Designing a minibinder against Dymeclin

Target sequence, from Dymeclin: MVLEIINSCLSSGLQSNPHLIYSLLYQRNLFSAFRGHPTFQDIIQNIDTLLAFFSSRLEHLGANPSPGSVLQAIKDGSMVFKKEKLKV

Starting binder sequence: SNEKEKAAEFFAFLIRYYLGANPSSREALKRRKKRIEEQLKEAKKEYDEDDPVVKLYKKAIKTLEERLSQ

The predicted pose of the binder on its target:
Amino acid sequence: MVLEIINSCLSSGLQSNPHLIYSLLYQRNLFSAFRGHPTFQDIIQNIDTLLAFFSSRLEHLGANPSPGSVLQAIKDGSMVFKKEKLKV
Amino acid sequence: SNEKEKAAEFFAFLIRYYLGANPSSREALKRRKKRIEEQLKEAKKEYDEDDPVVKLYKKAIKTLEERLSQ
Repeated sequence: MVLEIINSCLSSGLQSNPHLIYSLLYQRNLFSAFRGHPTFQDIIQNIDTLLAFFSSRLEHLGANPSPGSVLQAIKDGSMVFKKEKLKV
Repeated sequence: SNEKEKAAEFFAFLIRYYLGANPSSREALKRRKKRIEEQLKEAKKEYDEDDPVVKLYKKAIKTLEERLSQ
């Protein structure tokens, strides 16, 4: 199923693709189109879990962090993020 | 709308990323494509072309077709 593929990327791609998380953070409003759709409920919940975790970490960087600082914070957070918090 | 299309494109990128990192046989790719085509037919009974589910399924099929043409 296509949704299983997407969930696999979210759960296994964190440490190997910080640009994935960067894109997720900066395009978060795109996913509102899927929030009312029951088919995507678990994916949207997983996206929101990731956004909450990484947004909280980025707040410590100050008001206008460089893209490099943001990507490094994402890399650091990916090392400690517990995949068990995501639905499968 | 533009947001629904972009969201579907992001998910299509995730699918392309997964397929590149997890090679599949041509038969496995064909089975996945057939399954998604069936899901698209069912989705079209309930949703129009602008629905994000329809957009996502169409992009997923296109991604699998591209992979199969290689």

All structures and outcomes here are computed predictions, and none has been tested in the laboratory.

What happens when the starting binder receives E3→S, F11→T, P52→L and V53→H? Computed binding goes down, and the mutant cannot be placed reliably on the target. Binder F11 in helix 1 originally sits among target I6, F31, F34, F40, I43 and I47, a hydrophobic pocket that a small, polar threonine probably fills poorly. Binder P52 and V53 also touch the target, so the loss may have several causes.

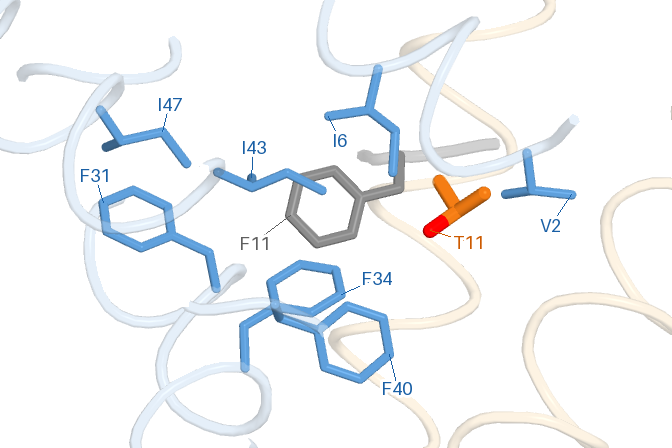
F11→T near target I6, F31, F34 and F40, with the old side chain in gray, the new one in orange and target residues in blue. Dashes in these pictures mark polar contacts in a single prediction; the text counts only contacts that most of the models share.

How does F11→R fare on its own? Predicted affinity is far lower than for the starting design, with no dependable binding position. Arginine has the length to reach into the pocket, but burying its charge among nonpolar side chains is likely to be costly.

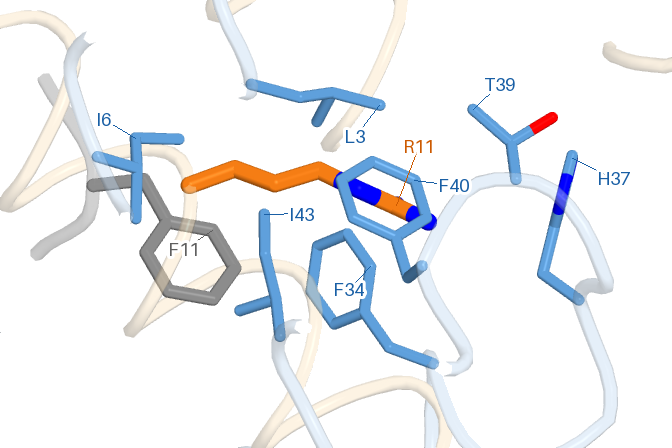
F11→R overlaid on the earlier design's pose, with target I6, F34, F40 and I43.

What does Y18→Q do in helix 1? It is computed to be favorable, and this mutant becomes the best design so far. Glutamine meets target I5, S8 and C9 just as tyrosine does, and its slimmer polar side chain may suit this partly polar patch. In helix 3, binder P52 gains contact with target A33, and binder V53 and L56 with target F34, suggesting a small shift in seating.

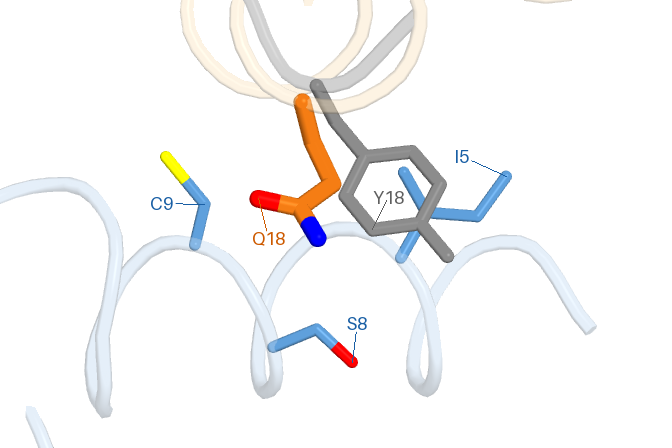
Y18→Q beside target I5, S8 and C9.

What follows from combining L14→W, Y17→H, Q18→L and P52→T? Computed binding goes down sharply, and the binder's placement becomes uncertain. Before the change, binder L14 rests on target C9, and binder Y17 on target N17 and L20. Tryptophan may be too bulky at position 14, but its effect cannot be separated from the others.

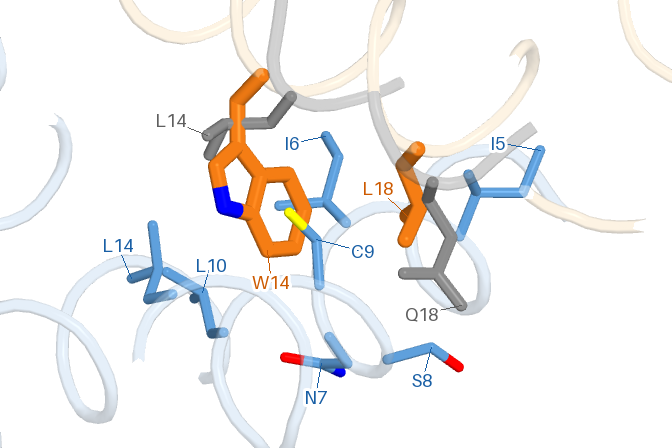
L14→W and Q18→L overlaid on the earlier design's pose, with target I5, S8, C9 and L10.

How do L14→I and R32→A compare with the best design so far? Predicted affinity is about the same, and neither is kept. Binder I14 reaches target I6 and L20 as well as C9, while the short A32 in binder helix 2 keeps target M1 but loses I5. The gains and losses may cancel.

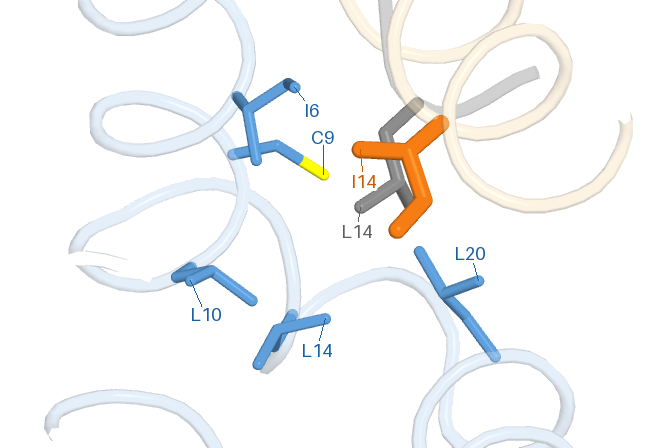
L14→I among target I6, C9 and L20.

What about Y47→S in a loop, together with V53→L in helix 3? Computed binding is essentially unchanged, so the pair is set aside. Serine gives up tyrosine's contact with target H37, and leucine lies against target T39 and F40, away from F34 and H37. Binder D51 also loses its hydrogen bond to target H37, but new contacts with target A33 and I6 may compensate.

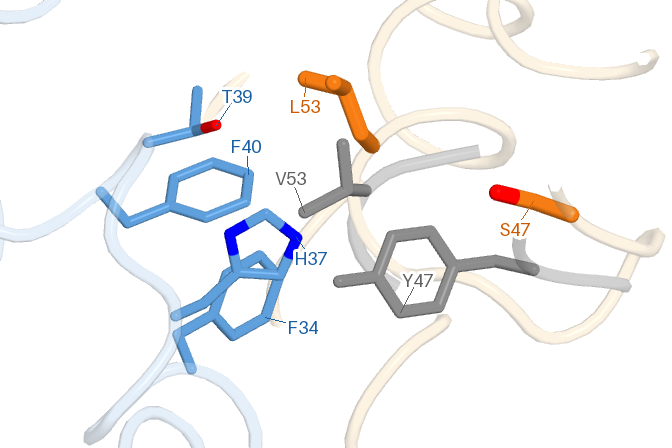
V53→L and Y47→S with target F34, H37, T39 and F40.

What is the effect of F10→I, Q18→L, R32→I and Y57→R? This mutant is a much poorer predicted binder, with no trustworthy bound arrangement. Two binder rings disappear: F10, which lies against target S23, L24 and F31, and Y57, which meets target V2 and F40. Shrinking one and charging the other could disrupt hydrophobic packing, though no single cause is isolated.

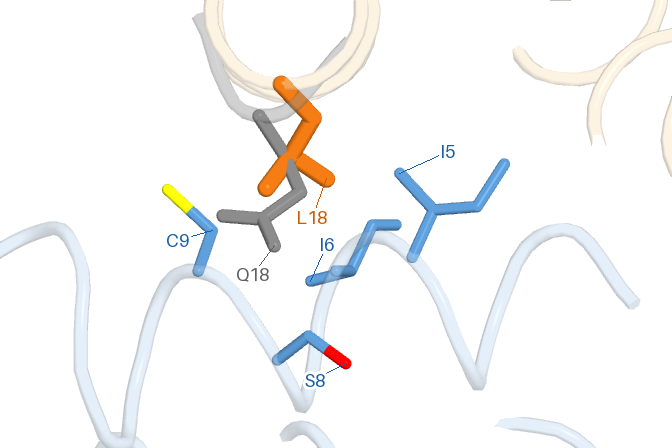
Q18→L overlaid on the earlier design's pose, with target I5, I6, S8 and C9.

How does helix 3 respond to L56→Y and A60→I? The pair is predicted to diminish binding greatly, leaving the complex poorly defined. Binder L56 normally nestles against target F34 and F40, while binder A60 only grazes target V2. Enlarging both may crowd this face, or bury the tyrosine hydroxyl without a partner.

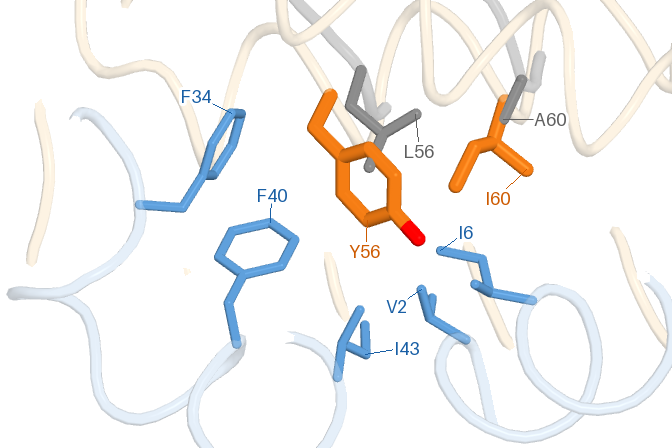
L56→Y and A60→I near target V2, F34 and F40.

What comes of I15→F with Q18→L? Predicted affinity is far lower, and no reliable placement emerges. Binder I15 fits against target V2, I5 and I6, where a rigid ring may lack room. Q18→L has now appeared in three large losses, which makes it suspect, although other replacements accompany it each time.

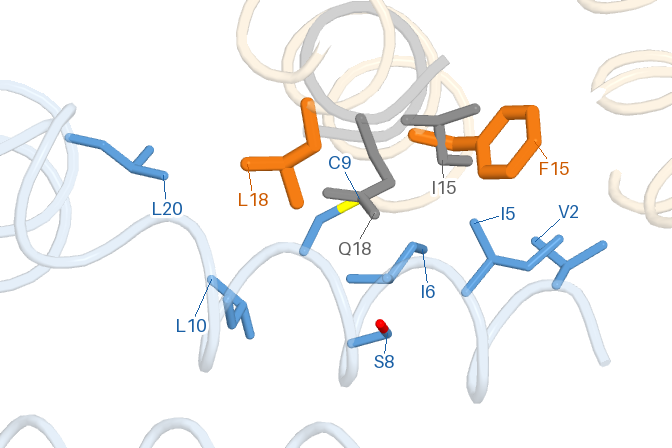
Q18→L and I15→F with target V2, I5, I6, S8 and C9.

Where do N2→L, L14→F, Q18→Y and R32→M lead? Together they are computed to be unfavorable. Binder F14 spreads across target I6, C9, L10 and L20, yet its neighbor I15 loses target V2 and I6. The restored tyrosine misses target C9, methionine loses target I5, and binder position 2 stays out of steady contact. One larger side chain may be gaining contacts at its neighbors' expense.

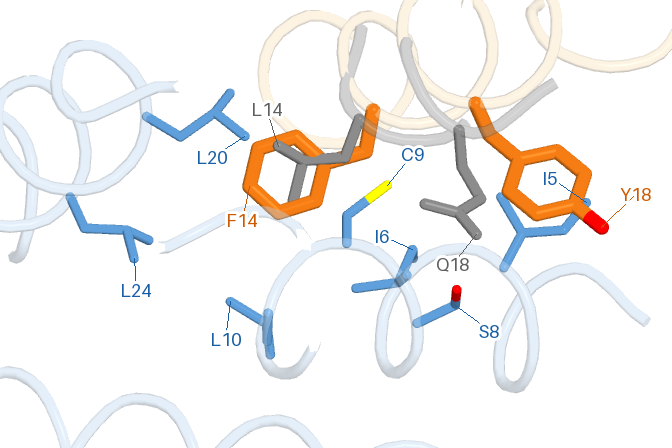
L14→F and Q18→Y among target I5, I6, S8, C9, L10 and L20.

Do I15→L, Q18→M, Y47→N and L56→F change the prediction? Computed binding stays about level, and none is carried forward. Binder F56 adds target V2, L3 and I6 to its existing partners, and methionine preserves glutamine's contacts. Possibly offsetting the gain, binder L15 loses target I6, binder N47 loses target H37, and binder Y57 loses target V2 and F40.

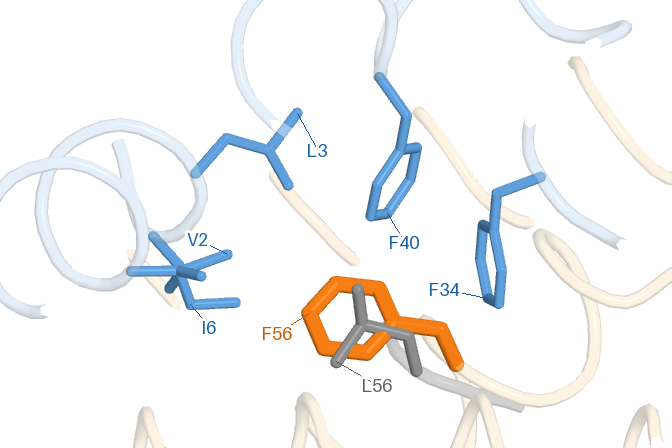
L56→F with target V2, L3, I6, F34 and F40.

What results from E3→K, K4→I, R32→Y and R35→D? Predicted affinity hardly moves, and the best design so far stands. Binder K3 and I4 settle more closely onto target L30 and A33, respectively. In helix 2, tyrosine keeps target I5 but loses M1, which the new aspartate only brushes. Closer packing at one edge may balance looser packing at the other.

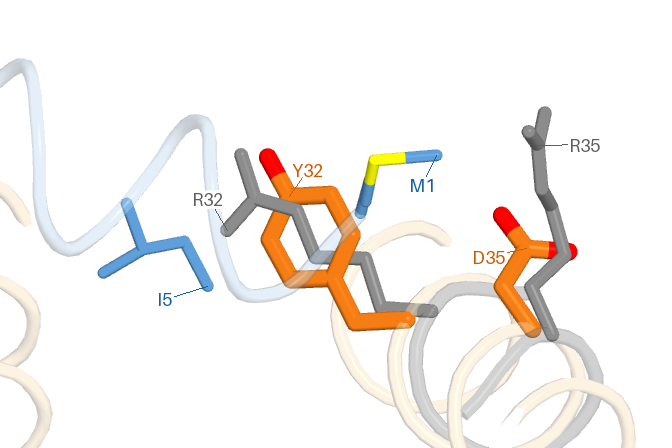
R32→Y and R35→D beside target M1 and I5.

How does the binder fare with F11→M and P52→A? Computed binding goes up, and both replacements are kept. Methionine retains target I6, F31 and F34 while giving up F40 and I47, and alanine keeps proline's contacts with target A33 and F34. The contacts alone do not explain the gain. A flexible nonpolar side chain might fit the pocket with less strain, or alanine might suit helix 3 better.

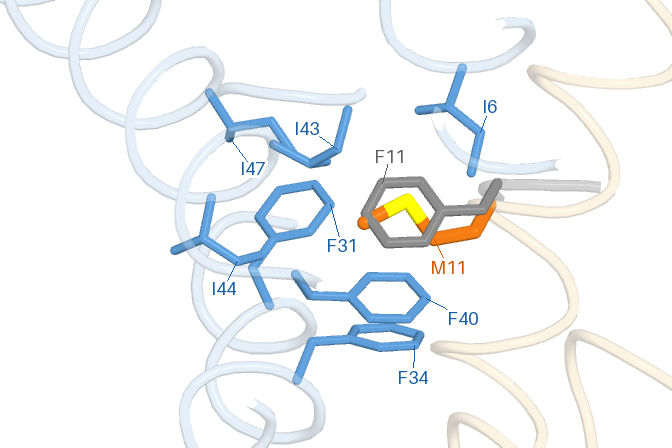
F11→M among target I6, F31, F34, F40 and I47.

What does the loop replacement D51→I do alone? It is computed to be strongly unfavorable, and the binder no longer has a clear position on the target. Aspartate forms a hydrogen bond to target H37 that an isoleucine side chain cannot make. However, the Y47→S and V53→L mutant loses that bond at little apparent cost, so aspartate may also help shape the loop or cap the start of helix 3.

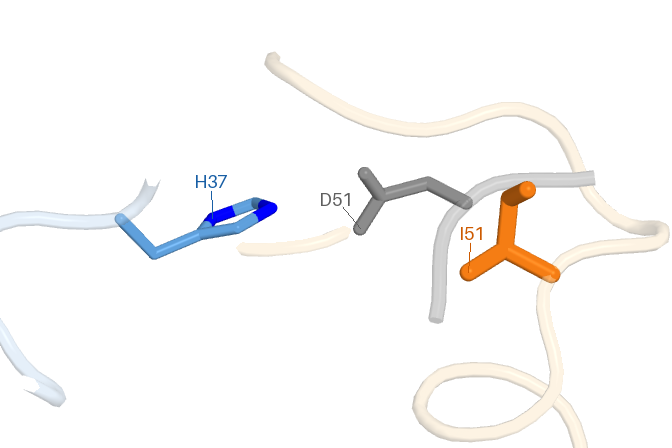
D51→I overlaid on the earlier design's pose, with target H37.

What happens in helix 2 with R32→I and R35→S? The pair is predicted to boost binding and joins the best design so far. Isoleucine touches target M1 as well as I5, and serine maintains contact with target M1. Removing two long, charged side chains may suit this nonpolar patch. Binder Y17 also gains contact with target N17 and a hydrogen bond to the backbone of target G13.

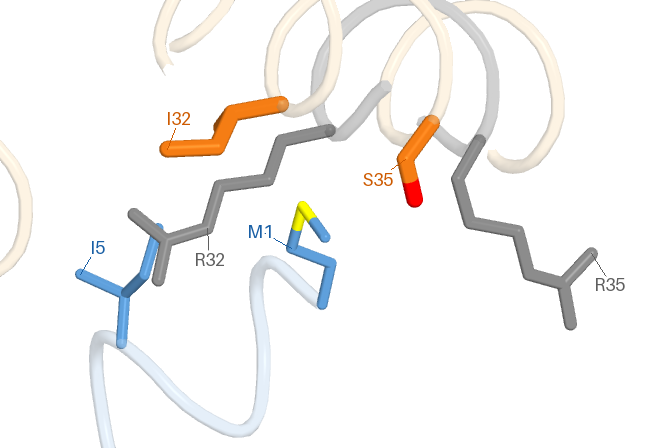
R32→I and R35→S beside target M1 and I5.

How do E3→H, S24→A, I36→A and R67→L work out? The mutant is a better predicted binder, and all four are kept. Where glutamate only skims target L30, histidine rests against it and hydrogen bonds to target S32. Binder A36 largely withdraws from target V2 as binder A60 meets it, and binder L19 reaches target I5, although binder Y17 loses its hydrogen bond. Binder positions 24 and 67 make no steady target contact before or after. Histidine is a plausible contributor, but it is not tested alone.

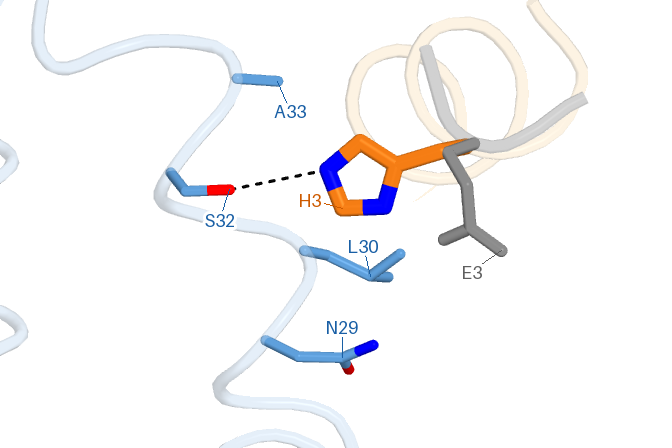
E3→H with target N29, L30, S32 and A33.

This last mutant is the best design overall, with a confidently modelled interface and far higher predicted affinity than the start. It carries E3→H, F11→M, Y18→Q, S24→A, R32→I, R35→S, I36→A, P52→A and R67→L.

Final binder sequence: SNHKEKAAEFMAFLIRYQLGANPASREALKRIKKSAEEQLKEAKKEYDEDDAVVKLYKKAIKTLEELLSQ

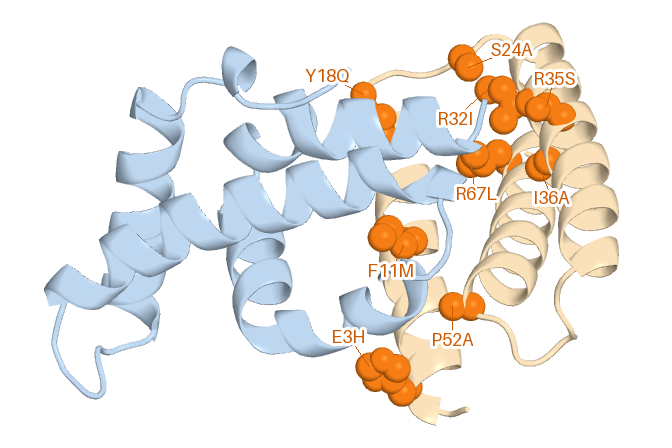
The whole final complex, with the target in pale blue, the binder in pale orange and side chains that differ from the start as orange spheres.

For this target, the predictions favor a hydrophobic face on binder helix 1, where A7, F10, M11, L14 and I15 cover target V2, I5, I6, C9, L24, L30, F31 and F34. Binder position 11 does best with a sizable nonpolar side chain, methionine or phenylalanine. Helix 3 supports this face with small to medium nonpolar residues at 52, 53, 56 and 60, against target F34, F40 and V2.

Around that core, the predictions favor glutamine at binder position 18 near target S8, aspartate at 51 beside target H37 and, less certainly, histidine at 3 and uncharged residues at 32 and 35. They argue directly against arginine at binder position 11 and isoleucine at 51. Evidence from combined replacements also suggests caution with leucine at 18, aromatic rings at 14 or 15, and enlarging 56 and 60 together. Side chains that fit alongside their neighbors appear to matter more for predicted binding than those that simply touch more of the target.